# Substitutions in a nanobody against a YCII-related domain-containing protein

The starting design is a 120-residue nanobody (VHH), modelled with its CDR2 and CDR3 loops against the target, a YCII-related domain-containing protein.

Target sequence: MKFLILIYGNPEGRELWNQLSEEQRRESMAGYTELESALSATGELLANESLDDPGLTKQVLVRDGKAVTTDGPFAEIKEQLAGFYLVECDTVERATEIVTQIPEAAFSIVEIRPVRDLSFLR

Starting nanobody: QLQLVESGGGLVQAGGSMRLSCAASGTITGYIVGWHRQAPGKQRELVARILYDFTKYDDSVKGRFTISRDNTKNTVYLQMNSLKVEDTAVYYCAAVKLGFFGSVPDPYYWGQGTQVTVSS

Folding the sequences together gives this model.
């Protein structure tokens, strides 16, 4: 089964992160690097990324075959998607266990969303 | 798990000074550590916080209070000068880790609090 693990950031956190030195940023990554390595070794990690500043967002709508774009995030909300893990494991209980190893999960809400199995449409 | 223990509170006359200490059971590197206070009948409010050398203060204490840290002792201090009766409260030390994905959550680890009483 595939699960998408969603992690959210906020404006104050992004502002502080942007003020850190490269060394300080590197120090904050250590626990995440260990998790990535462990999940890769078990074959459970399919993809993971940290997203750039929400202010760089482009909203795109198609009208008459043409892209119409708007800068900035879709909604004015405090918490914006900041990263994700895509995992493949047998149970939601295993996906939950993986979440407990993400340092942010101790301090913030992290979402687990099951990925649709559409293979039956083939 | 991070445990936080406050000390240094007590009775002080208005205009006086006091230093609070927050001793952590482990490294506080990478943690946002802050002092919060709760006066009787009021909501708990942030007084000051520190991450590395980056500080933030409530407007009511700017110029009077100074937050600092000693990483070798895993301790955060709040130096309170020019104390006012309005500063009377229970002061709590609180901590949360800055998230790699750019989050500042509500503080997760809390001390038990230390009473500060400023008499006129």
């Amino acid at each position: 089964m595939k699960f998408l693990i969603l992690i959210y950031g906020n404006p104050e956190g992004r502002e502080l992160w942007n003020q850190l030195s490269e060394e300080q940023r590197r120090e904050s990554m250590a626990g995440y690097t260990e998790l990535e390595s462990a999940l890769s070794a078990t074959g459970e990690l399919l993809a993971n990324e940290s997203l750039d500043d929400p202010g760089l967002t482009k909203q795109v709508l198609v009208r008459d075959g043409k892209a119409v774009t708007t800068d900035g995030p879709f909604a004015e909300i405090k918490e914006q998607l900041a990263g994700f893990y895509l995992v493949e494991c047998d149970t939601v209980e295993r996906a939950t266990e993986i979440v407990t190893q993400i340092p942010e999960a101790a301090f913030s809400i992290v979402e687990i969303r099951p990925v649709r199995d559409l293979s039956f449409l083939r | 798990q991070l445990q936080l223990v406050e000390s240094g509170g007590g009775l002080v006359q208005a205009g006086g000074s006091m230093r609070l200490s927050c001793a952590a059971s482990g490294t506080i590197t990478g943690y946002i550590v802050g002092w919060h206070r709760q006066a009787p009948g009021k909501q708990r409010e942030l007084v000051a916080r520190i991450l590395y050398d980056f500080t933030k203060y409530d407007d009511s204490v700017k110029g009077r209070f100074t937050i600092s840290r000693d990483n070798t002792k895993n301790t955060v201090y709040l130096q309170m000068n020019s104390l006012k009766v309005e500063d009377t409260a229970v002061y709590y030390c609180a901590a949360v880790k800055l998230g790699f994905f750019g989050s500042v959550p509500d503080p997760y680890y809390w001390g038990q609090g230390t009473q500060v009483t400023v008499s006129s």

Nothing here is measured in a lab: the structures and the call on each effect are all computed. Numbering runs sequentially along each chain and follows no antibody scheme.

CDR2 lies against the target's helical residues E12, L16, Q19, L20 and Q24. In CDR3, binder F100 and F101 reach a region where the target's helices and strands meet, while several neighbouring residues gather around target F107. Each step is compared with the parent sequence, meaning the best design so far.

## Step 1: F101L and S103N

Binder F101 sits against target I7, Y32, S50, A82, G83, Y85 and E104, and binder S103 hydrogen-bonds to that same E104. The prediction for F101L with S103N: a worse binder, so the parent stays. The variant cannot be placed reliably on the target, and the loss cannot be assigned to either substitution alone.

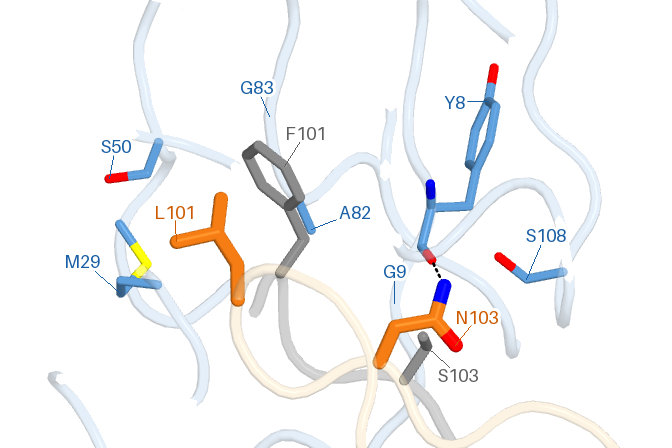
F101L and S103N, with old side chains in gray, new ones in orange, and target residues including M29, S50, A82 and S108 in blue. Throughout, dashed lines are the polar contacts of just the one model drawn; a bond that most other predictions lack is treated as absent in the text.

## Step 2: Y52W

In CDR2, Y52 rests on target L20 and Q24. The Y52W form is predicted to grip the target less tightly and is dropped. Tryptophan keeps Q24 but loses L20, and binder S103 loses its hydrogen bond to target E104. The larger ring probably fits this helical surface less well.

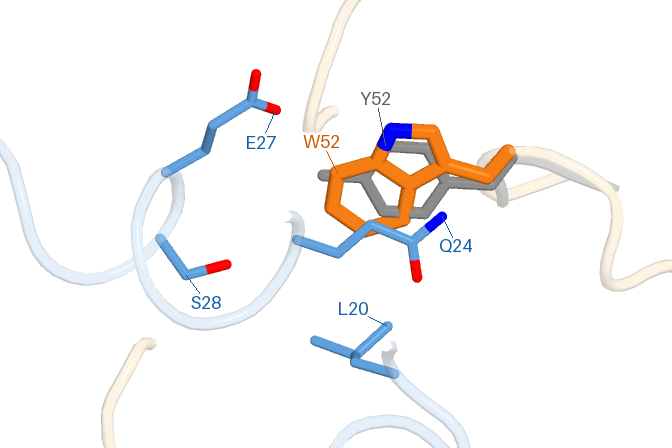
Y52W beside target L20, Q24, E27 and S28.

## Step 3: K56R

K56, also in CDR2, forms a salt bridge with target E12. With K56R installed, the nanobody is expected to prove an equivalent binder, so lysine stays. Arginine makes the same bridge, and exchanging one positive side chain for another appears to add nothing.

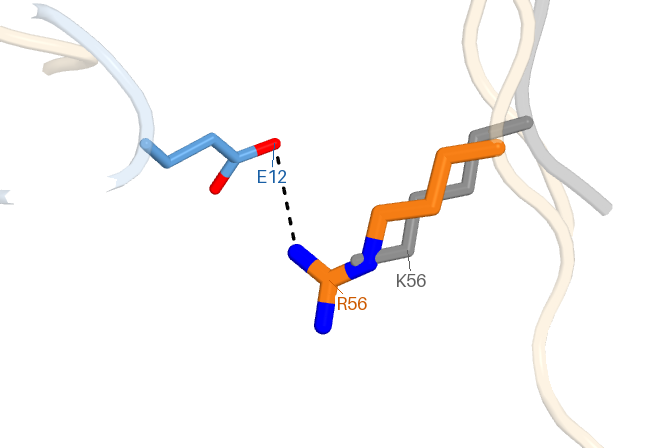
K56R beside target E12.

## Step 4: F54I and F100M

F54 in CDR2 touches target Q19. F100 in CDR3 contacts target W17, M29, Y32 and S50, with a backbone hydrogen bond to E104. The predicted affinity of the double variant comes out ahead, and it becomes the parent sequence.

I54 still touches Q19. M100 keeps W17, M29 and Y32, and its backbone now bonds to Y32. Elsewhere, binder L51 gains target L20, and binder S103 loses its bond to E104. Flexible methionine may settle more easily among these helical side chains, but either substitution could be responsible.

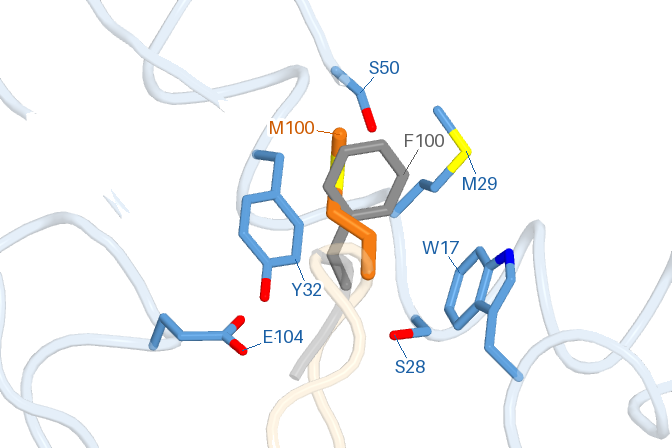
F100M among target W17, M29, Y32, S50 and E104.

## Step 5: T29R

T29 in CDR1 has no consistent contact with the target. As for T29R, it is predicted to bind just like the parent and is not kept. The arginine does form a salt bridge with target E27, but the cost of desolvating the charges and ordering a long side chain may cancel the benefit.

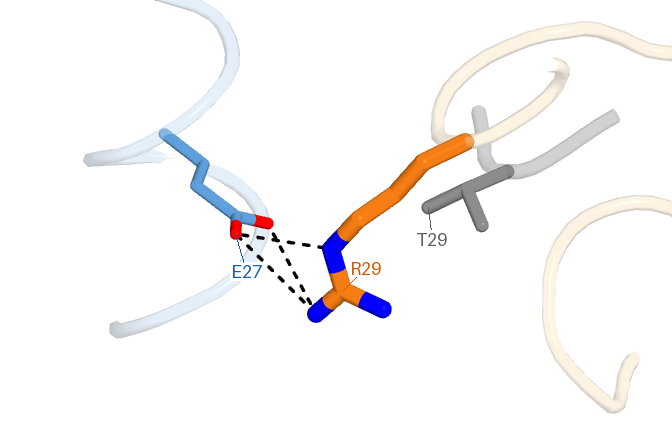
T29R beside target E27.

## Step 6: F101L

Binder F101 still spans the target's strand residues I7, S50, A82, G83 and Y85 and helical residues Y32 and E104. If F101L alone is tested, it is expected to come out far behind the parent, so phenylalanine stays.

Leucine holds only S50, and binder L98 loses target G13. Since leucine is also hydrophobic, the site seems to need the size and flat shape of the ring.

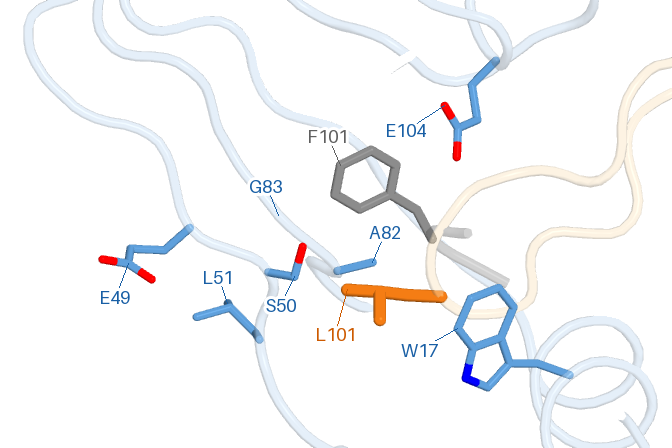
F101L among target W17, S50, A82, G83 and E104.

## Step 7: G99Y and V104Y

In CDR3, G99 only grazes target W17, Y32 and E104. Binder V104 lies against target E12 and G13, with a backbone hydrogen bond to N10. G99Y with V104Y: no predicted change in binding, and neither is carried forward.

Y99 gains contact with target Y32, P103, E104 and F107, while Y104 keeps only E12. Binder G102 gains a backbone bond to target E104, but M100 loses its bond to target Y32 and F101 loses target Y85. These gains and losses plausibly offset each other.

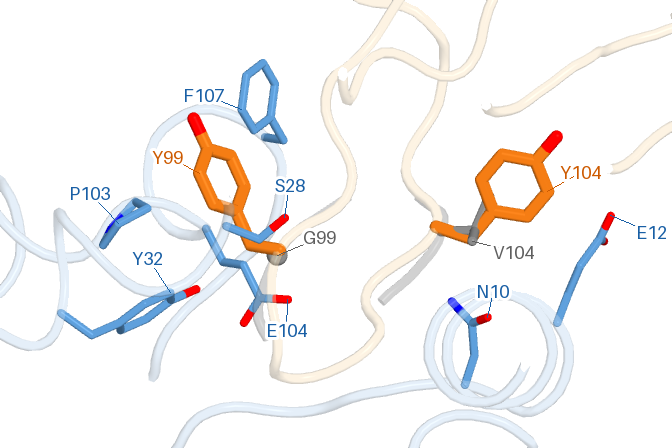
G99Y and V104Y with target N10, E12, Y32, P103, E104 and F107.

## Step 8: Y52L and S103D

Binder Y52 rests on target L20 and Q24, and in this parent binder S103 hydrogen-bonds to target S108. The form carrying Y52L and S103D is predicted to grip far less tightly and is discarded.

No dependable bound arrangement emerges, so contacts cannot explain the result. An aspartate near target E104 could be repelled, and losing the tyrosine ring could also hurt, but this pair does not separate the two.

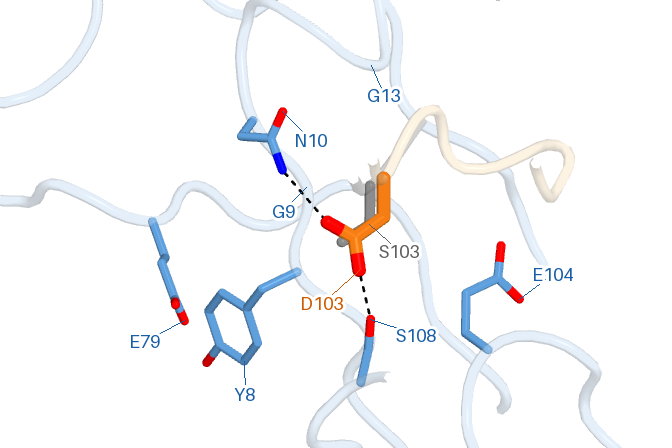
S103D near target N10, E79, E104 and S108.

## Step 9: K56S

Binder K56 still pairs with target E12. With K56S installed, the nanobody is predicted to be an equivalent binder, and the parent is retained. Serine makes no lasting contact, which suggests that the bridge is dispensable, perhaps because binder R49 also pairs with E12.

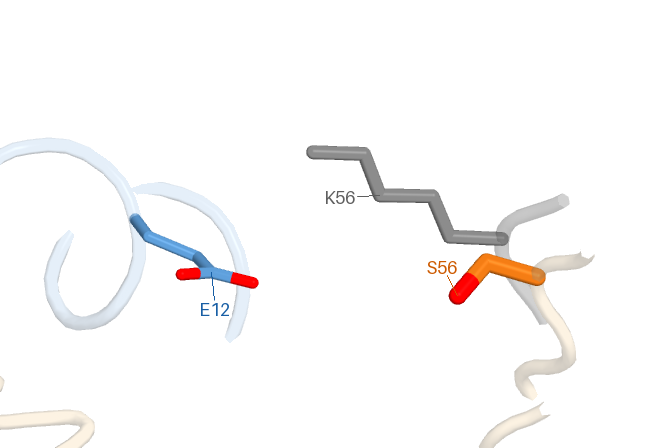
K56S beside target E12.

## Step 10: P105G

P105 in CDR3 leans on target F107. Set against the parent, the computed affinity of P105G comes out ahead, and the substitution is carried forward.

Glycine only brushes F107. Binder Y108 also loses its contact there, and the bridge from binder K56 to target E12 disappears, so the contacts do not explain the gain. One possibility is that removing proline's backbone restraint lets the loop sit with less strain.

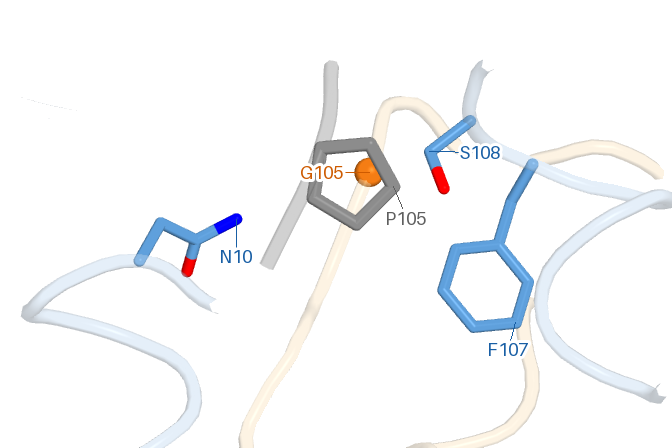
P105G near target N10, F107 and S108.

## Step 11: Y52I

Binder Y52 now hydrogen-bonds to target E27 as well as touching L20 and Q24. As for Y52I, it is modelled as binding more loosely, so tyrosine stays.

Isoleucine keeps L20 and Q24 but has no hydroxyl to offer E27. Binder R49 also loses target L16, although K56 regains its salt bridge. Taken with Y52W, this suggests that tyrosine's shape and polar tip together suit the helix.

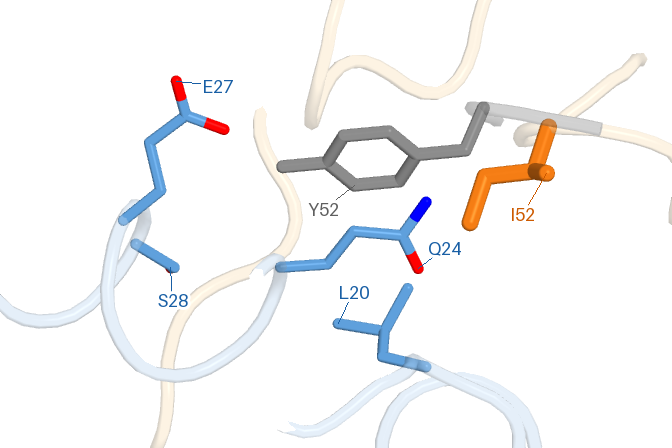
Y52I beside target L20, Q24, E27 and S28.

## Step 12: Y108E

Y108 in CDR3 now makes only glancing contact with target A106. If Y108E is tested, the prediction is that it will come out ahead, and it joins the parent sequence.

Glutamate lies against both A106 and F107 of the target. No salt bridge appears, so the gain may come from a slimmer side chain fitting where the ring does not.

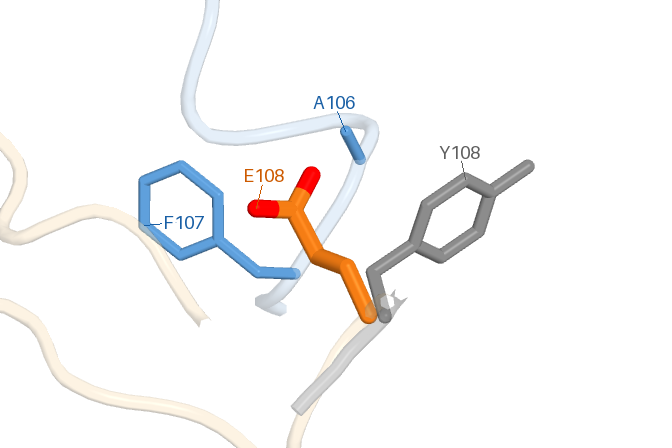
Y108E beside target A106 and F107.

## Step 13: F101A

Binder F101 retains its contacts with target I7, Y32, S50, A82, G83, Y85 and E104. The prediction for F101A: a far worse binder, which is not kept. Alanine reaches only I7 and E104, with a backbone hydrogen bond to the latter. A methyl group probably leaves most of the pocket empty.

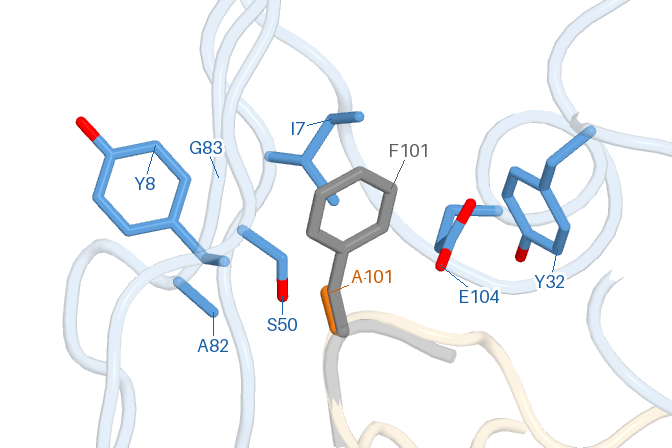
F101A among target I7, Y32, S50, A82, G83 and E104.

## Step 14: F101L

The same binder F101, bridging the target's strands and helices, is changed to leucine in a parent that now includes P105G and Y108E. This form is predicted to grip far less tightly, and the parent stands.

Here leucine reaches target I7, S50, A82, G83 and E104 and makes a backbone bond to E104, but it misses Y32 and Y85. Both leucine-only variants and the alanine variant lack these two tyrosines, so contact between aromatic rings may be an important part of what F101 supplies.

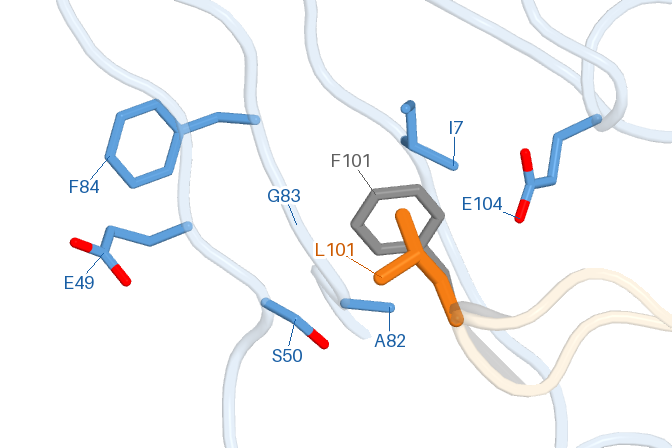
F101L among target I7, S50, A82, G83, F84 and E104.

## Step 15: M100W

Binder M100 contacts target W17, M29 and Y32, with backbone bonds to Y32 and E104. With M100W installed, the nanobody is expected to prove an equivalent binder, so methionine stays.

Tryptophan adds target G31, L35, I102 and P103 but gives up W17 and the bond to Y32. Binder F101 and S103 gain contacts, while L98 loses target G13 and W17. The site appears to accept extra bulk by trading one set of contacts for another.

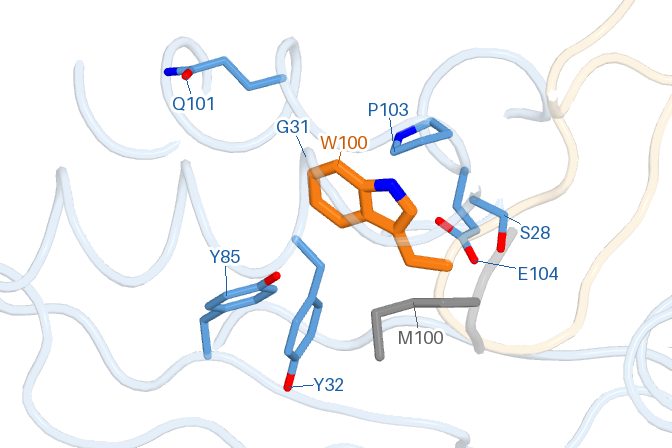
M100W among target G31, Y32, Y85, P103 and E104.

## Step 16: G102N

G102 in CDR3 makes a backbone-to-backbone hydrogen bond with target N10. The predicted affinity of G102N comes out behind the parent's, and glycine is retained.

Asparagine preserves the bond and adds contact with target R14 and W17. Binder F101 gains a backbone bond to target E104, while binder V104 loses target G13. These changes do not clearly explain the decline, but the loop may need glycine's small size or backbone freedom.

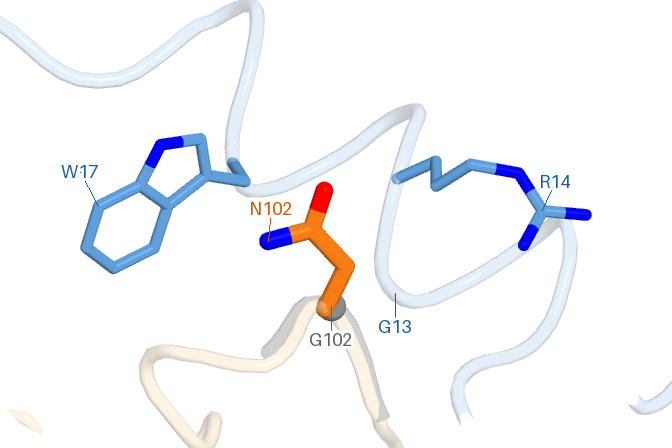
G102N near target G13, R14 and W17.

## Step 17: T29Y

Binder T29 now just skims target E27. If T29Y is tested, it is expected to come out level with the parent, so it is not adopted. The new tyrosine rests on E27 and hydrogen-bonds to it, but binder Y52 loses its own bond there. One donor seems simply to replace another.

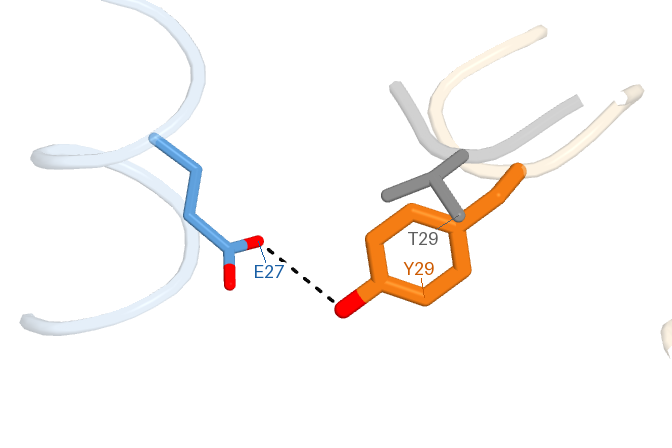
T29Y beside target E27.

## The resulting design

The best design in the series carries F54I, F100M, P105G and Y108E. It is predicted to bind far better than the start, and its interface is modelled with confidence.

Its sequence: QLQLVESGGGLVQAGGSMRLSCAASGTITGYIVGWHRQAPGKQRELVARILYDITKYDDSVKGRFTISRDNTKNTVYLQMNSLKVEDTAVYYCAAVKLGMFGSVGDPEYWGQGTQVTVSS

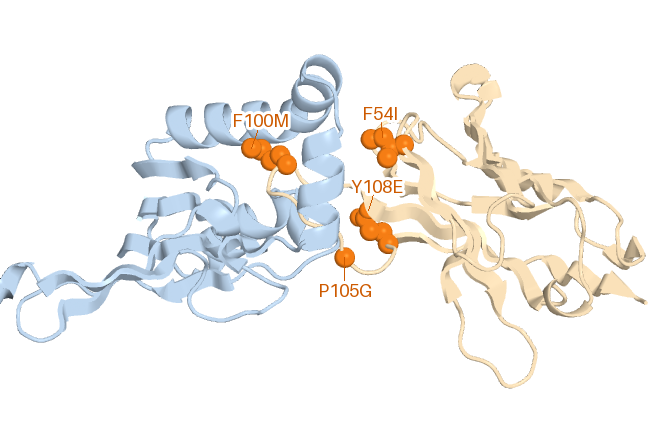
The whole final complex, with the target in pale blue, the binder in pale orange and side chains that differ from the start as orange spheres.

## What this target wants from a binder

Above all, the predictions favor phenylalanine at binder position 101, reaching the target's strand surface and its Y32 and Y85. Beside it, they favor a sizeable hydrophobic residue at 100, where methionine and tryptophan do equally well, and glycine at 102. The backbones of binder G102 and V104 hold target N10, and binder L98 covers target G13, L16, W17 and L20. Near target F107, which binder V96 and K97 also touch, glycine is preferred to proline at 105, and glutamate is then preferred to tyrosine at 108.

In CDR2, the predictions favor tyrosine at 52, lying on target L20 and Q24 and bonding to E27. Binder R49 pairs with target E12 and L51 covers target L16 and L20, though neither is varied here. I54 is supported only in combination with M100.

The substitutions to avoid, on these predictions, are smaller aliphatic residues at 101, tryptophan or isoleucine at 52, asparagine at 102, and Y52L combined with S103D. Extra polar contacts from position 29 bring no predicted gain, and the charge at 56 appears optional. The computed ranking seems to reward a filled aromatic pocket and a well-seated CDR3 more than added contacts around the edge.